Scientist: The target is an endonuclease, possibly just one domain of it: MRELPKDFAEEIYIQDYIIKPKYDKVFDLSPAVAHKLIDAGVNTGTGRSSRWFQESLNGLNRGGKDYANIVVDGSVGSGTLNAYAKLQQVRGKVLACQMVIKIVDAKQANHYLSLTNLKEFTPGWISHRIGNVPISKCEDEK

The starting nanobody, numbered sequentially along its chain, is: DVQLQESGGGLVQAGGSLRLSCAASGSLFNLYTVGWWRQAPGKEREFVARILVARPPKLADSVKGRFTISIDSAENTLALQMNRLKPEDTAVYYCFAKRKETYWGQGTQVTVSS

The two are predicted to dock like this:
Amino acid sequence: MRELPKDFAEEIYIQDYIIKPKYDKVFDLSPAVAHKLIDAGVNTGTGRSSRWFQESLNGLNRGGKDYANIVVDGSVGSGTLNAYAKLQQVRGKVLACQMVIKIVDAKQANHYLSLTNLKEFTPGWISHRIGNVPISKCEDEK
Amino acid sequence: DVQLQESGGGLVQAGGSLRLSCAASGSLFNLYTVGWWRQAPGKEREFVARILVARPPKLADSVKGRFTISIDSAENTLALQMNRLKPEDTAVYYCFAKRKETYWGQGTQVTVSS
Repeated sequence: MRELPKDFAEEIYIQDYIIKPKYDKVFDLSPAVAHKLIDAGVNTGTGRSSRWFQESLNGLNRGGKDYANIVVDGSVGSGTLNAYAKLQQVRGKVLACQMVIKIVDAKQANHYLSLTNLKEFTPGWISHRIGNVPISKCEDEK
Repeated sequence: DVQLQESGGGLVQAGGSLRLSCAASGSLFNLYTVGWWRQAPGKEREFVARILVARPPKLADSVKGRFTISIDSAENTLALQMNRLKPEDTAVYYCFAKRKETYWGQGTQVTVSS
């Protein structure tokens, strides 16, 4: 068995920003959405990233007609994953992915605009963190 | 069950370039620490480069500025672009992917002649 360098920081990163928030389970449904949630989670916290994901699912169910609202608790579980899978069934994988990424980008941008004591950093955050997972990546998921 | 297969090794003169590729079964490269190690004859294996989603790539000091690591998510492949190769870059290069467990490729030989 070959030795790897002991990069404890990388193991913690995977555990805290991918495995614990269940973004590996989101990845099974949409690699691009998972990438967006991981990136937003690293930048704004995984609780916030997960709440934005859950909010997007409630916003896209046509008032409960396509699937019931889920609890927005910042914890991705079977309810959240099932809701996204149903969105995929109703809208197709590509459109579901694109709509969720657009909404998460919008909520992230709004979050940055709300930080009144850090306004000097907003241009950098908007330019580097919004749209950084392009919706065209969803087309790989046909 | 993860399988990794390297390609792109070979013989090249000093100053030349090679591009290594690593193909994987499944959707490995977007959720793993992935990268390259190398082992020269009679020497210990050494880290070359790794990449991880939403993080800047990390490269060994000995290859910074000469090597570039990248992932093609659509093709599920990992690449190592090696420029300005030196004889001391001669080694078997191994692709790896790590999450909880570490998976290794079989290795591809890179030989840089002076």

Colleague: Every structure and every effect on binding here comes from computation, not from measurement.

Scientist: What does S27W do, in the binder's CDR1?

Colleague: It is predicted to impair binding. Neither the start nor this mutant settles into a reliable position on the target, so contacts offer no explanation. The start remains our template, the best design so far.

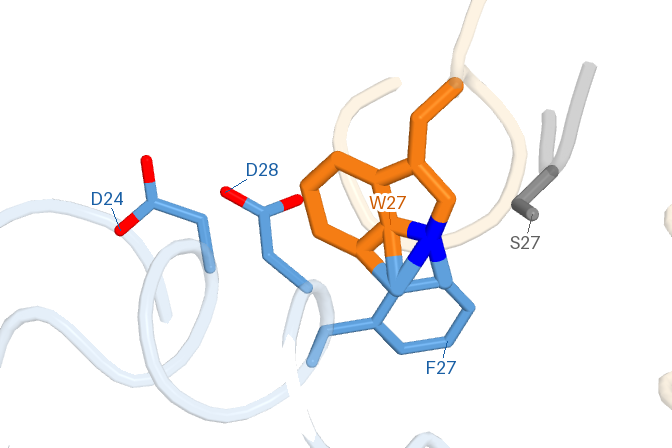
The S27W swap near target Asp24, Phe27 and Asp28, with the old side chain gray, the new one orange and target residues blue. Each close-up shows one of several predicted models, with close polar atoms joined by dashes; the text follows the consensus of the predictions, so the two can differ.

Scientist: And L52A, in CDR2?

Colleague: The modelled interaction gets weaker. Alanine removes most of a hydrophobic side chain, but with the placement still uncertain, I can't say what that costs. Leu52 stays.

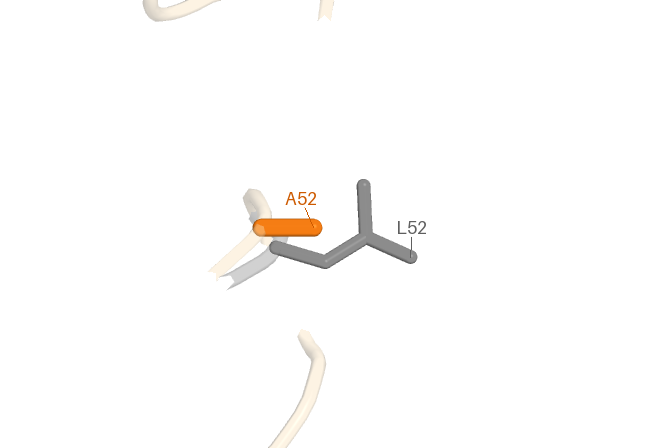
The L52A swap, with the old binder laid onto the new pose and no target residue near enough to draw.

Scientist: What about L31K in CDR1, with L52F and R55Q in CDR2?

Colleague: That is a predicted loss, and the template stands. There is again no trustworthy arrangement to interpret, and the swaps can't be judged separately.

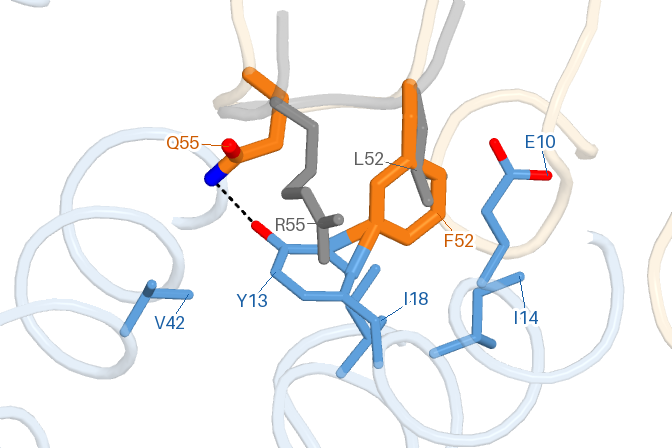
The L52F and R55Q swaps with target Glu10, Tyr13, Ile14, Ile18 and Val42.

Scientist: Suppose the only swap is R55M.

Colleague: It is predicted to boost binding greatly. The nanobody now takes up a well-defined position, with its Met55 resting against target Tyr13. A flexible, uncharged side chain plausibly suits that aromatic ring better than arginine does, though the start is too uncertain for a direct comparison of contacts. This mutant becomes the template.

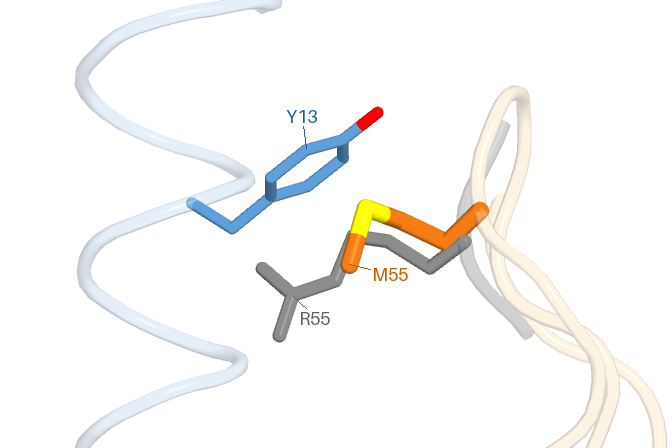
The R55M swap beside target Tyr13.

Scientist: How does F29Y fare, in CDR1?

Colleague: Predicted binding is essentially unchanged. Either ring lies against target Pro31, Ala32, His35 and Lys137, and the backbone hydrogen bond to His35 persists. The added hydroxyl finds no new partner, while binder Ser73, in the framework, loses its hydrogen bond to Lys137. We keep Phe29.

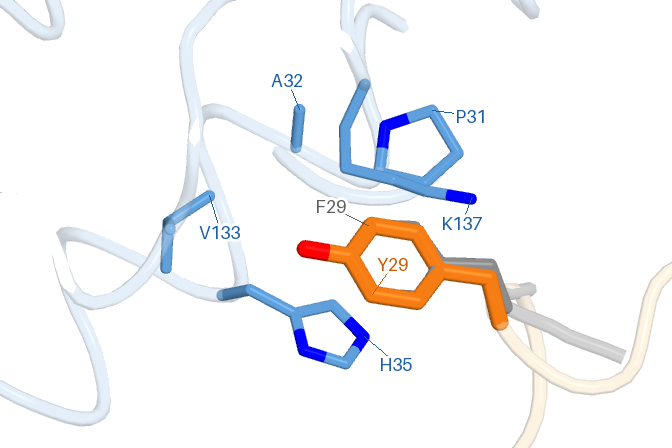
The F29Y swap with target Pro31, Ala32, His35, Val133 and Lys137.

Scientist: And T33M, in the same loop?

Colleague: That swap is predicted to stabilize the complex, so it joins the template. Binder Thr33 hydrogen-bonds to target Glu10, whereas methionine packs against it. Binder Lys58 also gains a salt bridge to Glu10, and binder Lys98 settles against target Ile14. Perhaps methionine fills the space better while leaving the carboxylate free for a charged partner.

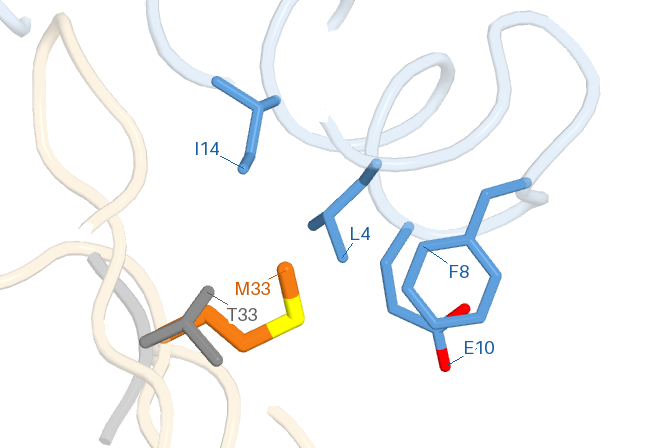
The T33M swap with target Leu4, Phe8, Glu10 and Ile14.

Scientist: What if M33Q comes with R50K in CDR2 and T102H in CDR3?

Colleague: The modelled interaction gets much weaker, so none is kept. Binder Gln33 trades packing on target Glu10 for a hydrogen bond. Lys50 retains arginine's salt bridge to Glu10 and adds one to target Asp7, but His102 only grazes target Leu4, where threonine packs. Although binder Tyr94 reaches target Met1, binder Leu52 leaves target Ile14 and Lys58 loses its bridge to Glu10. The new polar contacts apparently don't cover the losses, but no single swap can be blamed.

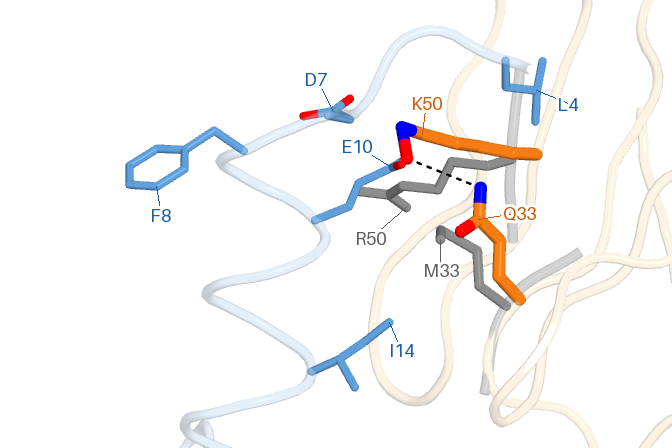
The R50K and M33Q swaps with target Leu4, Asp7, Phe8, Glu10 and Ile14.

Scientist: How about L31Y, V53A and M55R together?

Colleague: They are predicted to diminish binding, and the template holds. Binder Val53, in CDR2, packs against target His35 and Ile38; alanine loses both, keeping just the backbone hydrogen bond to target Tyr13. Binder Arg55 still leans on Tyr13, and Tyr31, like the leucine it replaces, merely brushes the target. The lost packing and the restored charge could both contribute.

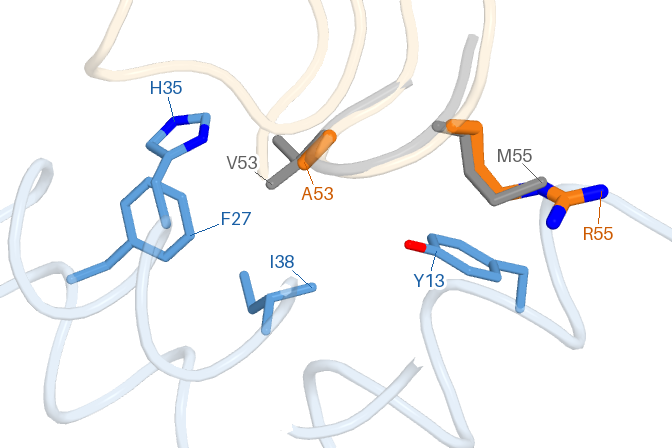
The V53A and M55R swaps with target Tyr13, Phe27, His35 and Ile38.

Scientist: What happens with Y32W in CDR1, plus K100Y and E101T in CDR3?

Colleague: There is a predicted gain, and all three enter the template. Binder Tyr32 covers target Ile14, Ile18 and Phe27, and the broader tryptophan extends to Ile19 and Asp24. Binder Lys100 sits near the like-charged target Lys25, whereas Tyr100 packs against Asp24 and hydrogen-bonds to it. Position 101 makes no lasting contact either way, and binder Arg99 stops packing on Phe27. Wider hydrophobic coverage and less repulsion are both plausible reasons, but this mutant can't separate them.

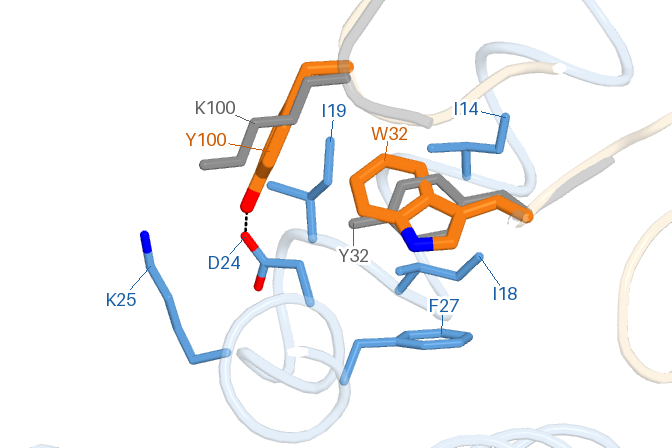
The Y32W and K100Y swaps with target Ile14, Ile18, Ile19, Asp24, Lys25 and Phe27.

Scientist: And the combination of N30L, R50Q and T102A?

Colleague: It is predicted to destabilize the complex, so we stay with the template. Binder Leu30, in CDR1, meets target Pro31 just as asparagine does, and position 102 remains marginal. Gln50 reduces the salt bridge with target Glu10 to a neutral hydrogen bond. The framework's Arg45 and Trp104 also let go of target Met1, with Trp104 bonding to the backbone of target Arg2 instead. Losing the charge pair may matter, though it isn't tested alone.

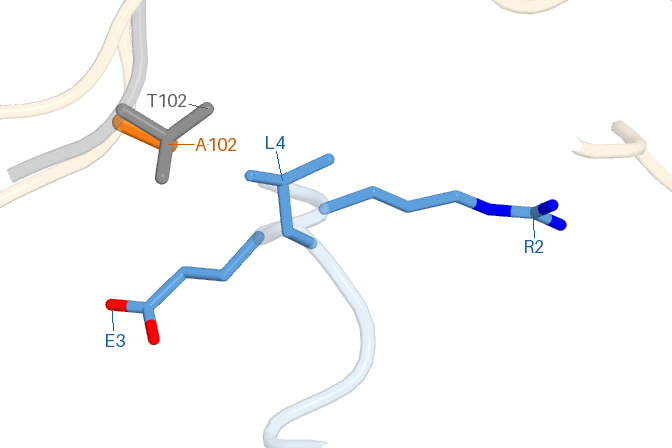
The T102A swap with target Arg2, Glu3 and Leu4.

Scientist: What do F29I, V53L and, in CDR3, F96Y do?

Colleague: Predicted binding gets weaker, and they are dropped. Binder Ile29 only skims the target, giving up phenylalanine's packing and the backbone hydrogen bond to His35. Leu53 keeps most of valine's contacts but exchanges target Ile18 for Phe27, and Tyr96 loses a faint touch on target Leu4. Binder Asn30, Ser73 and Trp104 also lose contacts. I suspect the missing ring at 29, since tyrosine is tolerated there, but the other swaps cloud that inference.

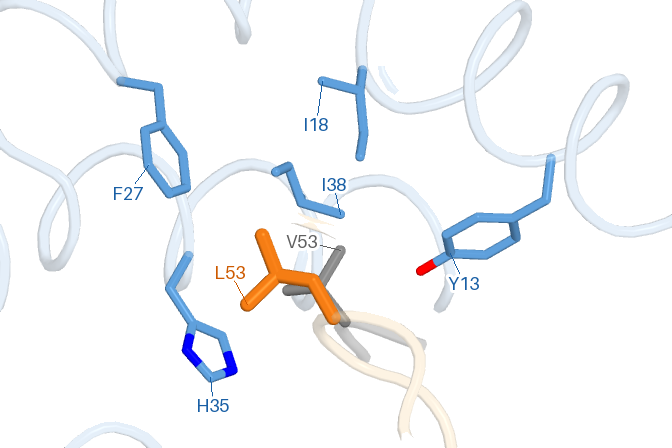
The V53L swap with target Tyr13, Ile18, Phe27, His35 and Ile38.

Scientist: Does M55L change anything?

Colleague: The modelled interaction stays about level. Leucine lies against target Tyr13 as methionine does, although binder Trp104 loses its hydrogen bond to the backbone of target Met1. Either hydrophobic side chain seems to serve, and the template keeps Met55.

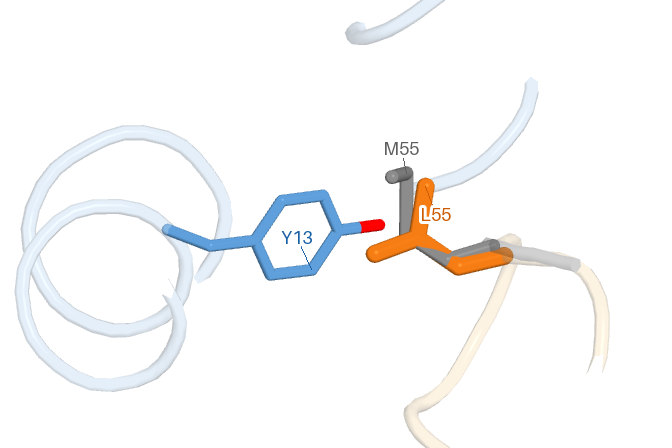
The M55L swap beside target Tyr13.

Scientist: What about W32L?

Colleague: That brings a large predicted loss. Binder Leu32 still reaches target Ile18 and Phe27, but no longer Ile14, Ile19 or Asp24. Binder Phe29 also comes away from target Ala32 and His35. Binder Met33 and Trp37 pick up target Phe8, while binder Arg45 ends up near the like-charged target Arg2. The broad ring seems to fill this patch and help seat the whole loop, so Trp32 stays.

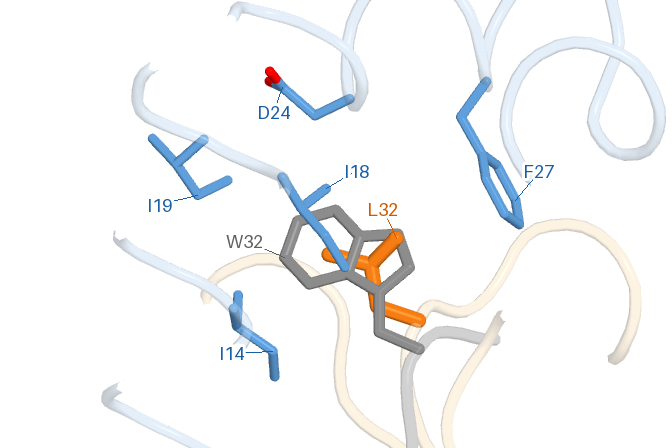
The W32L swap with target Ile14, Ile18, Ile19, Asp24 and Phe27.

Scientist: And A54Y, in CDR2?

Colleague: It is predicted to impair binding severely, so alanine is retained. Tyrosine keeps alanine's packing on target Ile38 and Asp39, and adds packing and a hydrogen bond with His35. Binder Trp104 also gains a bond to the backbone of target Arg2. Yet binder Val53 loses target Ile18, and binder Lys98 loses its salt bridge to target Glu11. The bulky ring may push the binder out of its fit, despite the extra local contacts.

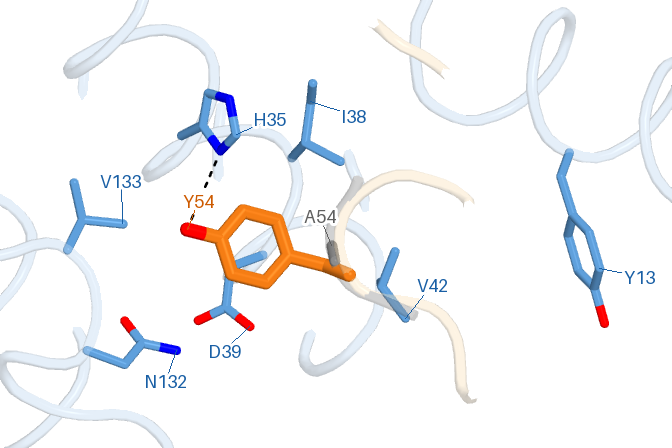
The A54Y swap with target Tyr13, His35, Ile38, Asp39, Val42, Asn132 and Val133.

Scientist: How does L52F do on its own?

Colleague: The complex is predicted to be less stable, and Leu52 stays. Both side chains pack against target Glu10, Tyr13 and Ile14. With phenylalanine, binder Trp104 gains a bond to the backbone of target Arg2, but the salt bridges from binder Lys58 to Glu10 and Lys98 to Glu11 break, and Val53 slips off Ile18. Since alanine also fares poorly, albeit in an uncertain model, leucine may be about the size this site accommodates.

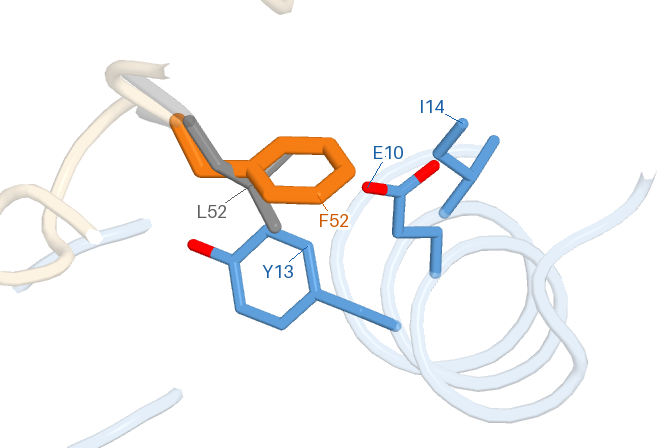
The L52F swap with target Glu10, Tyr13 and Ile14.

Scientist: Which design comes out best overall?

Colleague: The template carrying Y32W, T33M, R55M, K100Y and E101T, which has a confidently modelled interface and is predicted to bind far more strongly than the start: DVQLQESGGGLVQAGGSLRLSCAASGSLFNLWMVGWWRQAPGKEREFVARILVAMPPKLADSVKGRFTISIDSAENTLALQMNRLKPEDTAVYYCFAKRYTTYWGQGTQVTVSS

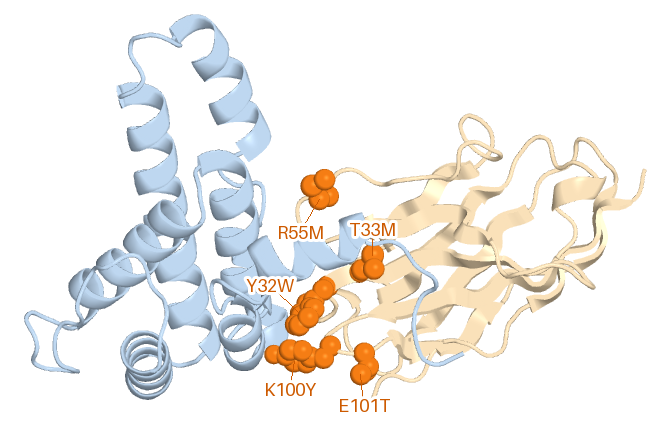
The whole final complex, with the target pale blue, the binder pale orange and side chains that differ from the start as orange spheres.

Scientist: So what does this target want from a binder?

Colleague: The predictions favor closely fitted hydrophobic side chains bordered by complementary charges. In CDR1, that means tryptophan at 32 over target Ile14, Ile18, Ile19 and Phe27, an aromatic ring at 29 against Pro31 and His35, and methionine at 33 beside Glu10. In CDR2, they favor leucine at 52, a small residue at 54, and methionine or leucine at 55 against target Tyr13. Valine at 53 fits too, though its alternatives appear only in combinations.

Around that core, binder Arg50, Lys58, Lys98 and Arg99 pair with the target's acidic Asp7, Glu10, Glu11 and Asp28. Binder Tyr100 meets target Asp24, and the framework's Trp37, Arg45 and Trp104 hold the target's N-terminal stretch.

The models argue against shrinking 32, putting bulky rings at 52 or 54, and returning arginine to 55. More tentatively, they discourage neutralizing 50 or placing a positive charge near target Lys25. An added hydrogen bond is no assurance of a predicted gain when the surrounding packing and salt bridges give way.